How does a protein loop grip a site that is oily in some places and polar in others? The target, a lipocalin/fatty-acid binding family protein from Streptomyces microflavus, offers leucines, valines and phenylalanines alongside hydroxyls, amides and acidic groups. A binder must cover the nonpolar surface while finding partners for the polar groups it shields from water.

The target sequence is: MSSLVGKYELLTDPGDQAYDQLLQAMGVSEAQREAGRLVVPSVEISAAGDQWSVKTLSDLLNEESLFTPGVKTPTQLSDVDVVSLFTIESGNKLVQRFTTAGQEGKVVFETTADGMTTVLAFQGKVAVRKYKRVA

The starting binder, a nanobody, is: QVQLQESGGGLVQAGGSLRLSCAASGSTANIYSRGWYRQAPGKQRELVAHSNRHGITNYADSVKGRFTISRDNAKNTVYLQMNSLKPEDTAVYYCNAAQPLIPTVHLYYWGQGTQVTVSS

Backbone model:
């Protein structure tokens, strides 16, 4: 059973139609979706005691999201507040439950020895992304 | 939504300097990553310089020591100071930004680009 901690590179087409439609449902404009279709990120998950990190890396981005499992993490993004609650449901499964503009959604990160699958769910739409483990 | 506007490009002699600016407008709260990329004819767009929200910078090896990225968060503007310019720096320069949609899902923005031409 592989741990969440690791480095993962995206295998799924960044322009995948399910992901695009989900971003549209979240209010992301066509121009913003177009800009993101060329971004092939990697994800690094790490932990130090109770503090966890999900770092997103690409040519366009080197940003880190810090959280403590079980503790609500508010962030003001643009003109709305986003609240996330991260839980570790097993050594290989991380769940982020979020609320944005009064609407609920979920991101599930699930790992194996070979990779990671993320499932983003919002307003009845689901997008799956697959990554390979590189460390 | 966020809009990015580049300025400061132009024609310059080798050894000269230019300063590019990229102003962000619109819903600019929590814009995290700002950066500059360039694309020469027939080449892929490549990273030049990037600055995260904490001021940590990253530069392409070809520009280290010559280019400096800086930010003015009060004006929502990022700058690229380009010194000791070489003909191989000739390209269209694009600024970019990233902003979280939620903490683990990000939005990306590109400007329309500004031409930099370095003559020998």
């Amino acid at each position: 059973m592989s741990s969440l901690v690791g480095k993962y590179e995206l295998l799924t087409d960044p322009g995948d139609q399910a992901y695009d439609q989900l971003l549209q449902a979240m209010g992301v404009s066509e121009a913003q979706r177009e800009a993101g279709r060329l971004v092939v990120p990697s994800v690094e998950i790490s932990a130090a005691g109770d503090q966890w990190s999900v770092k997103t890396l690409s040519d366009l981005l080197n940003e880190e999201s810090l959280f403590t499992p079980g503790v609500k993490t508010p962030t003001q993004l643009s003109d709305v507040d986003v609240v996330s609650l991260f839980t570790i449901e097993s050594g290989n499964k991380l769940v982020q439950r979020f609320t944005t503009a009064g609407q609920e959604g979920k991101v599930v990160f699930e790992t194996t020895a070979d990779g990671m699958t993320t499932v983003l769910a919002f307003q009845g739409k689901v997008a799956v992304r697959k990554y390979k483990r590189v460390a | 939504q966020v809009q990015l506007q580049e300025s400061g490009g132009g024609l310059v002699q080798a050894g000269g300097s230019l300063r590019l600016s990229c102003a962000a407008s619109g819903s600019t709260a929590n814009i995290y990553s700002r950066g500059w990329y360039r694309q020469a004819p027939g080449k892929q767009r490549e990273l030049v310089a990037h600055s995260n929200r904490h001021g940590i910078t990253n530069y392409a090896d070809s520009v280290k020591g010559r280019f400096t990225i800086s930010r003015d968060n009060a004006k929502n503007t990022v700058y690229l100071q380009m010194n000791s310019l070489k003909p191989e720096d000739t390209a269209v320069y694009y600024c970019n930004a990233a902003q979280p949609l939620i903490p683990t899902v990000h939005l990306y923005y590109w400007g329309q680009g500004t031409q930099v031409t370095v003559s020998s």

All structures and effects here come from computation, and none from experiment. Residues are numbered sequentially along each chain, without an antibody numbering scheme. Every mutation is in the binder and is made on the working design, the best so far, beginning with the starting nanobody.

## Design 1

Q: Does Y32L+I102Y give better predicted affinity than the working design has?

A: No, about equal, so neither mutation is kept. In CDR1, L32 retains the tyrosine's contact with target E63 and adds L61. In CDR3, I102 lies against target V82 and F98, whereas the larger Y102 reaches M26, T100 and F122. Binder P103 picks up V82 and F98, but hydrogen bonds to target E63 and S65 disappear, so gains and losses may cancel.

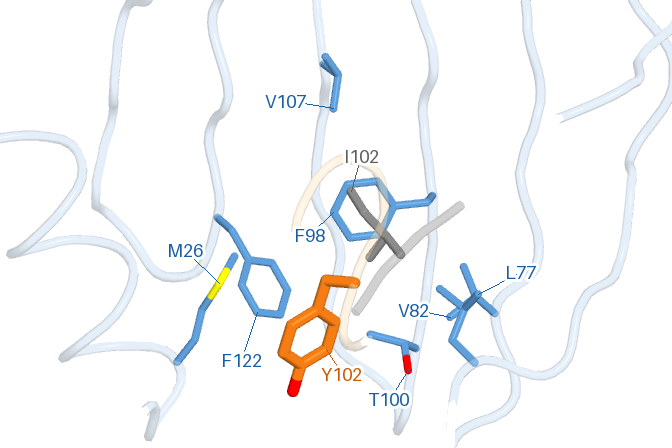
I102Y near target M26, F98 and F122, with the old side chain gray, the new one orange and target residues blue. Only one of the repeated predictions is pictured each time, with dashes for its possible hydrogen bonds; the text counts only contacts that most of the models share.

## Design 2

Q: Does the I102P+Y108W variant show enhanced predicted affinity?

A: No, diminished, and no reliable binding pose emerges. The original Y108, in CDR3, covers a nonpolar patch of target A35, G36, V39, L60 and L61. Tryptophan may be too bulky there, or proline at 102 may distort the loop. The pair cannot separate these possibilities.

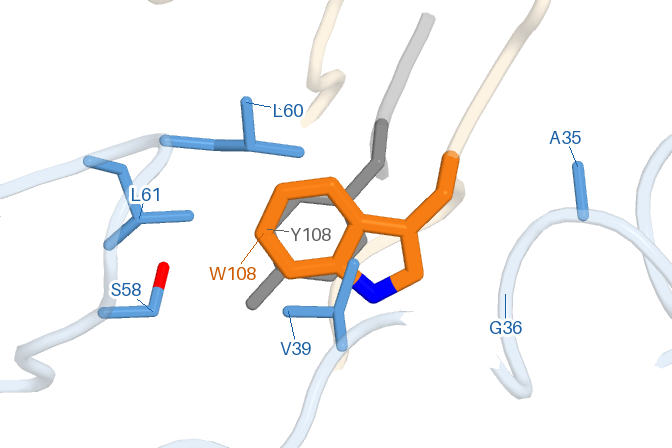
Y108W beside target A35, V39, L60 and L61.

## Design 3

Q: In your opinion, does Y108R push predicted affinity up or down?

A: Down, and the model cannot place the binder with confidence. Arginine replaces an aromatic ring with a flexible, charged chain, probably a poor match for the target's valine and leucines.

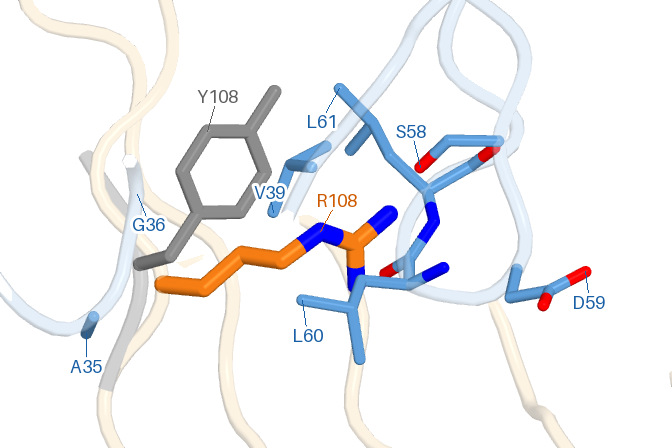
Y108R overlaid on the earlier pose, near target V39, L60 and L61.

## Design 4

Q: True or false: L101R+I102K is predicted to bind less tightly than the working design.

A: True, less tightly, with no dependable pose. These CDR3 residues originally touch hydrophobic side chains, L101 meeting target M26 and I102 meeting V82 and F98. Drawing two positive charges out of water into those surroundings is likely costly, though either mutation could be responsible.

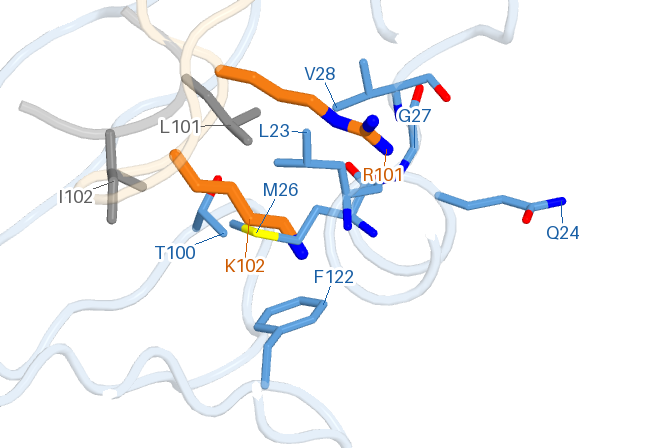
L101R+I102K overlaid on the earlier pose, near target M26, V28 and F122.

## Design 5

Q: Does N30D improve the binder's predicted affinity?

A: No, it is about equal, and N30 stays. This CDR1 asparagine hydrogen-bonds to the backbone of target Q76. Aspartate bonds to the S78 backbone instead and touches L77, apparently an even exchange along the same target loop.

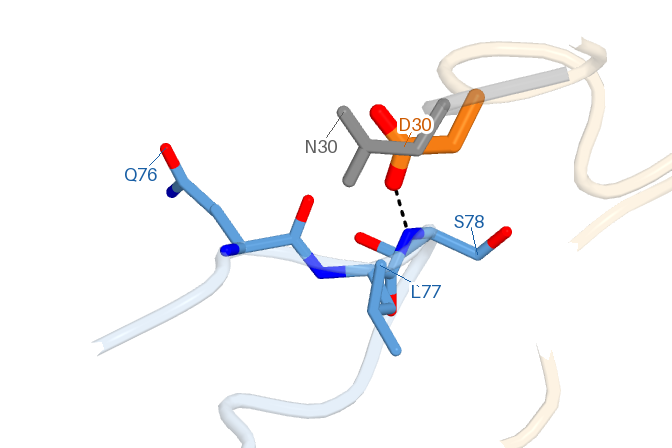
N30D beside target Q76, L77 and S78.

## Design 6

Q: Is predicted affinity enhanced in the R53F+Q99S variant?

A: No, it is comparable, and the pair is set aside. In CDR2, R53 forms a salt bridge with target E63 and bonds to the E64 backbone, while F53 only grazes E63. In CDR3, shortening Q99 to serine removes a hydrogen bond to target S78. These polar links may be worth little, perhaps because water competes for them.

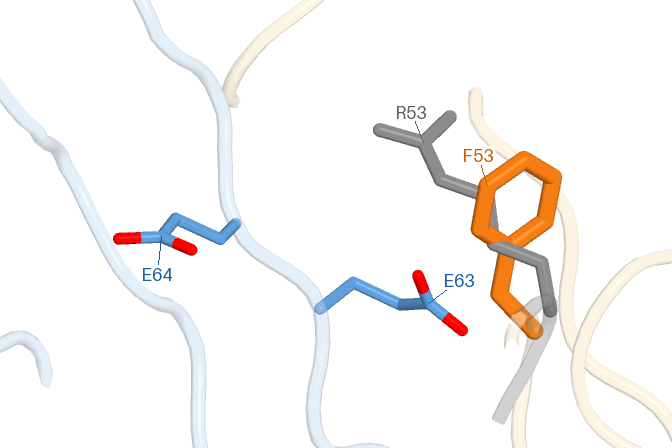
R53F beside target E63 and E64.

## Design 7

Q: Which way does Y108M move predicted affinity, up or down?

A: Down, leaving the pose uncertain. Methionine is hydrophobic, so greasiness alone seems insufficient on the patch around target V39 and L60. Since arginine also falls short, tyrosine's flat, rigid shape may be what matters.

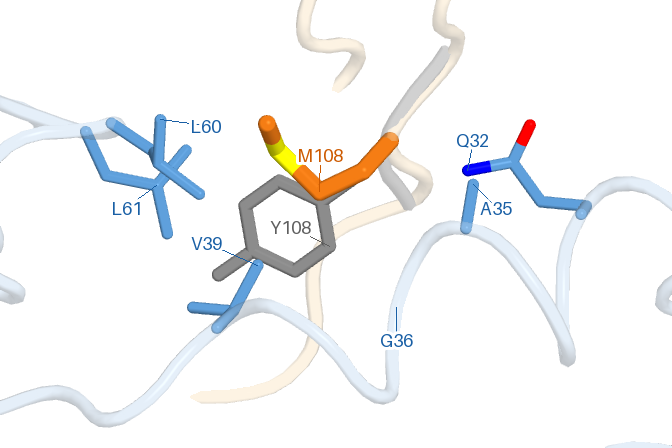
Y108M near target A35, V39, L60 and L61.

## Design 8

Q: True or false: T104S is expected to loosen binding.

A: True, and no trustworthy pose remains. T104, in CDR3, nestles among target V54, F86, Q96 and F109 and hydrogen-bonds to Q96. Serine keeps the hydroxyl but lacks the methyl group, which probably fills a small hydrophobic space and helps orient that bond.

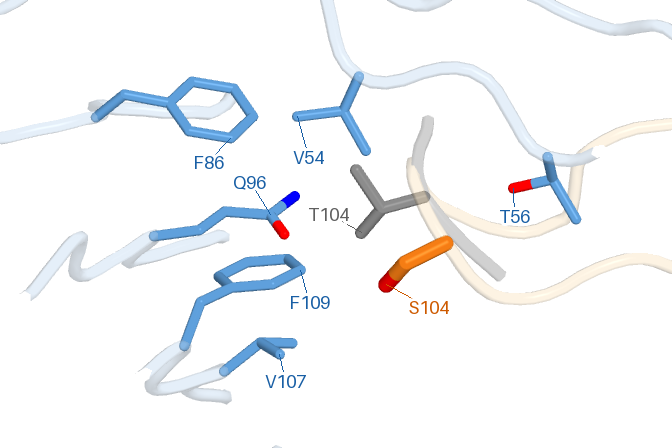
T104S among target V54, F86, Q96 and F109.

## Design 9

Q: Does H54G+P100R give better predicted affinity than the working design has?

A: Yes, far better, and this becomes the working design. In CDR3, P100 rests on target L77, whereas R100 forms a salt bridge with E63 and a hydrogen bond to S65. Binder R53 loses its own bridge to E63, while S33 and N52 gain bonds to the target N62 backbone.

Position 54, in CDR2, makes no lasting target contact as either residue. Arginine's pairing is the visible explanation, but glycine could help by freeing its loop, so the credit belongs to the pair.

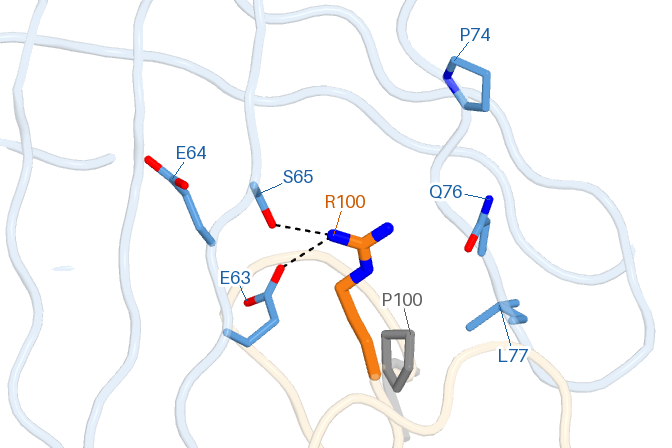
P100R near target E63, S65 and L77.

## Design 10

Q: Does the H106Y variant show enhanced predicted affinity?

A: No, diminished, so it is not adopted. H106, in CDR3, touches target T56 and L61 and hydrogen-bonds to E63. Tyrosine touches all three but gives up that bond, and binder S33 loses its bond to the target N62 backbone. These losses may outweigh the new backbone bonds made by binder R100 and P103.

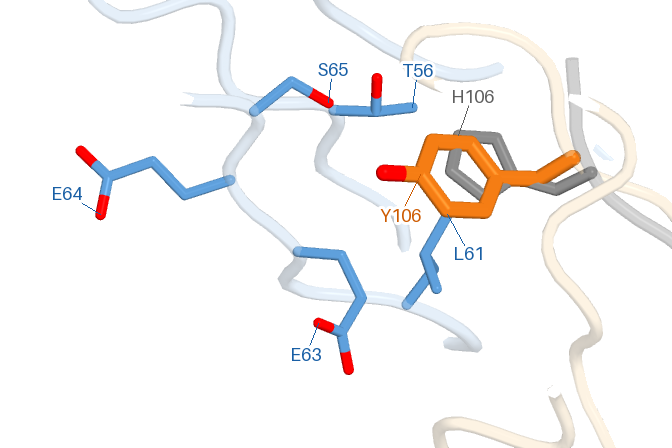
H106Y beside target T56, L61 and E63.

## Design 11

Q: Would you expect R53I+H106Y to push affinity up or down?

A: Up, in the prediction, and both mutations join the working design. By now R53 has no stable target contact. I53 settles against target E63 and L77 and bonds to E63 through its own backbone, while binder S33 gains hydrogen bonds to E63. Y106 again touches target T56, L61 and E63.

Because H106Y alone is unfavorable, R53I makes the difference in this background. A compact hydrophobic side chain plausibly lets CDR2 sit closer to the target strand.

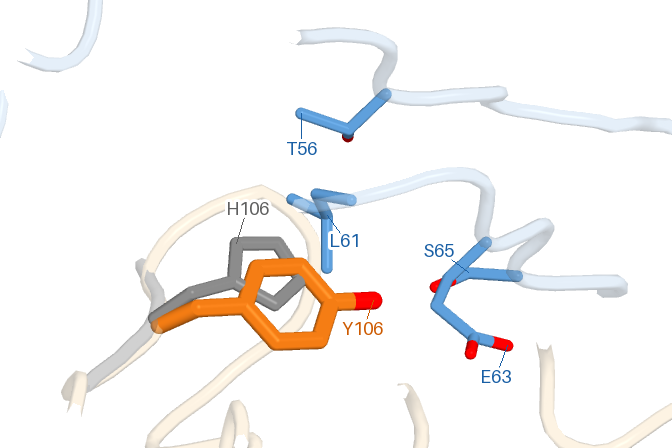
H106Y with target T56, L61, E63 and S65.

## Design 12

Q: True or false: S33F+Y108M is predicted to bind less tightly than the working design.

A: True, far less tightly, and without a credible pose. S33, in CDR1, hydrogen-bonds to target E63 and the N62 backbone, and phenylalanine puts bulk where its hydroxyl was. Y108M is already unfavorable alone in design 7, so the share due to S33F is unknown.

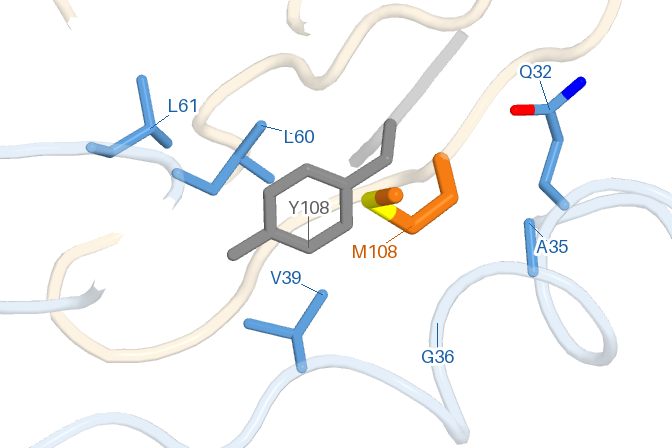
Y108M near target G36, V39 and L60.

## Design 13

Q: Does I102Y+Y108W give the binder better predicted affinity?

A: No, far poorer, and the pose becomes unreliable. Both mutations enlarge CDR3 residues, I102 against target F98 and Y108 against G36, V39 and L60. I102Y is tolerated in design 1, while both designs containing Y108W decline. That casts suspicion on tryptophan, although it is never tested alone.

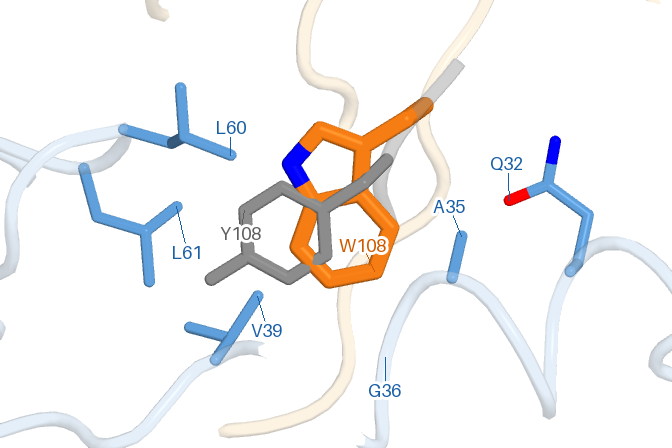
Y108W near target G36, V39 and L60.

## Design 14

Q: Does the Y106N+Y109H variant show enhanced predicted affinity?

A: No, greatly diminished. Y106 lies across target T56, L61 and E63, but the smaller N106 only brushes T56 and E63. Further along CDR3, H109 keeps the tyrosine's contact with target Q32. Losing the ring at 106 is the likelier cause, though the mutations are not separated.

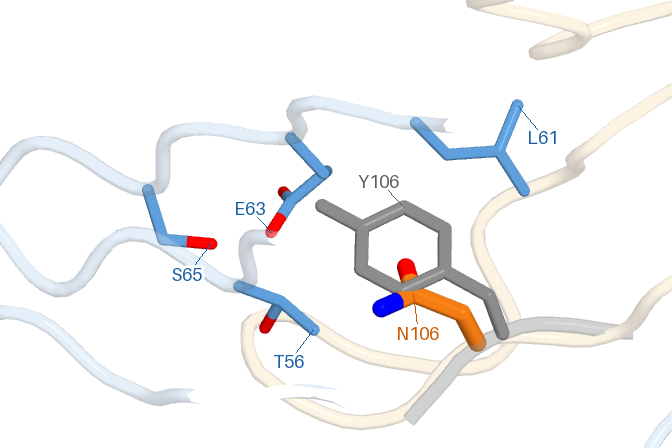
Y106N beside target T56, L61 and E63.

## Design 15

Q: Does A29E send predicted affinity up or down?

A: Neither direction, it seems, and A29 stays. This CDR1 alanine scarcely reaches target S78 and V80. Glutamate makes fuller contact with S78 but finds no charged partner, and binder N30 and I53 lose contacts with target L77. The extra length appears to buy little.

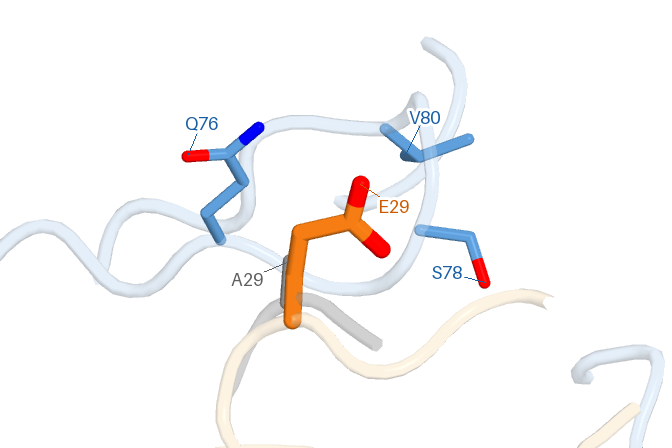
A29E near target Q76, S78 and V80.

## Design 16

Q: True or false: I53N+P103Y weakens predicted binding.

A: True, by a large margin. N53 loses the isoleucine's hold on target E63 and L77. In CDR3, P103 fits against target S65, T75, F86 and Q96; tyrosine keeps S65 and F86 but shifts toward T73 and the L66 backbone. Lost CDR2 packing, loss of proline's rigidity, or both could explain the drop.

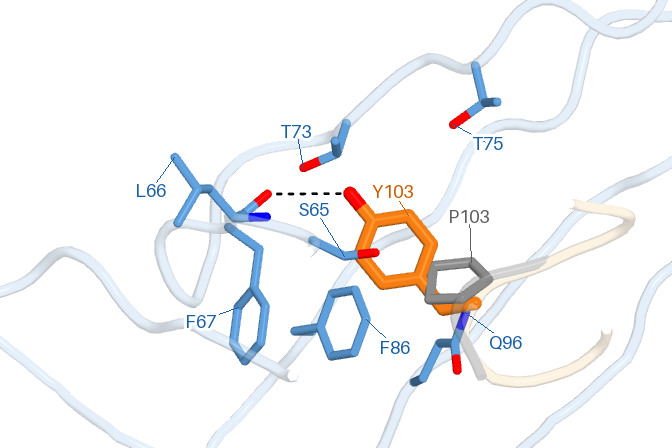
P103Y among target S65, L66, T73 and F86.

## Design 17

Q: Does Y109Q give better predicted affinity than the working design has?

A: Yes, better, and it is carried forward. Both side chains touch target Q32, so that contact does not explain the gain. Elsewhere in CDR3, Q99 gains a hydrogen bond to target Q32, the P103 backbone to S65, and T104 to Q96. The slimmer glutamine may let the loop seat more favorably.

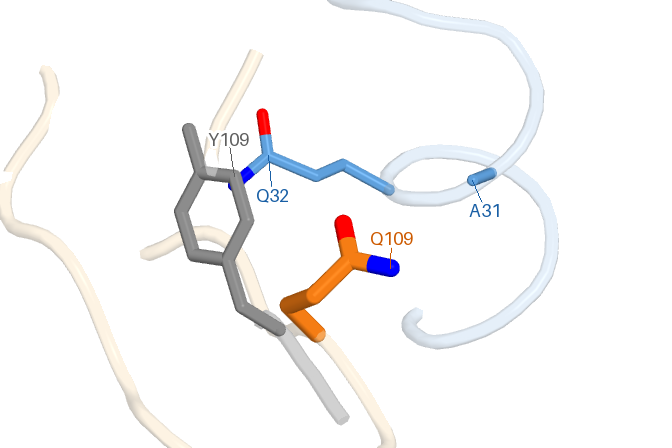
Y109Q beside target A31 and Q32.

## Design 18

Q: Is predicted affinity enhanced in the S33N variant?

A: No, diminished, so S33 stays. Asparagine still touches target L61 but loses all of serine's hydrogen bonds to N62 and E63. Although polar, it is probably too large to reproduce that close geometry, as phenylalanine would also be.

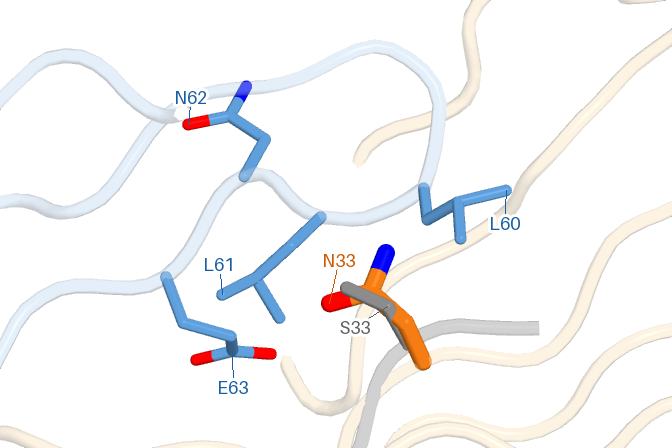
S33N beside target L61, N62 and E63.

## The final design

The best overall is design 17, carrying R53I+H54G+P100R+H106Y+Y109Q. It is predicted to bind far better than the starting nanobody, with a confidently modelled interface.

Its sequence is: QVQLQESGGGLVQAGGSLRLSCAASGSTANIYSRGWYRQAPGKQRELVAHSNIGGITNYADSVKGRFTISRDNAKNTVYLQMNSLKPEDTAVYYCNAAQRLIPTVYLYQWGQGTQVTVSS

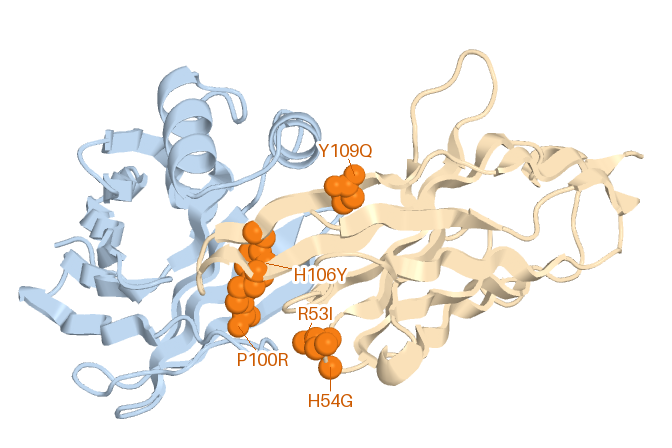
The final complex, with the target pale blue, the binder pale orange and changed side chains as orange spheres.

## What this target wants

The predictions favor a largely hydrophobic CDR3 with closely fitted shapes. Binder T104 supplies a methyl and a hydroxyl among target V54, F86, Q96 and F109, and Y108 covers V39, L60 and L61. Binder L101 and I102 meet target M26, V82 and F98, while framework Y37 and W110, never varied, flank target L60.

Along the target strand from L61 to S65, the predictions favor a small hydroxyl at binder 33 and isoleucine at 53, with Y106 accompanying I53. R100 is favored together with G54, though its final link is to the target E64 backbone instead of a salt bridge. Glutamine is preferred to tyrosine at binder 109, while acidic replacements at 29 and 30 change little.

The predictions disfavor trimming T104, enlarging S33 and replacing Y108 with arginine or methionine. Paired mutations also warn, less conclusively, against positive charges at 101 and 102, proline at 102, tryptophan at 108, tyrosine at 103, and asparagine at 53 or 106.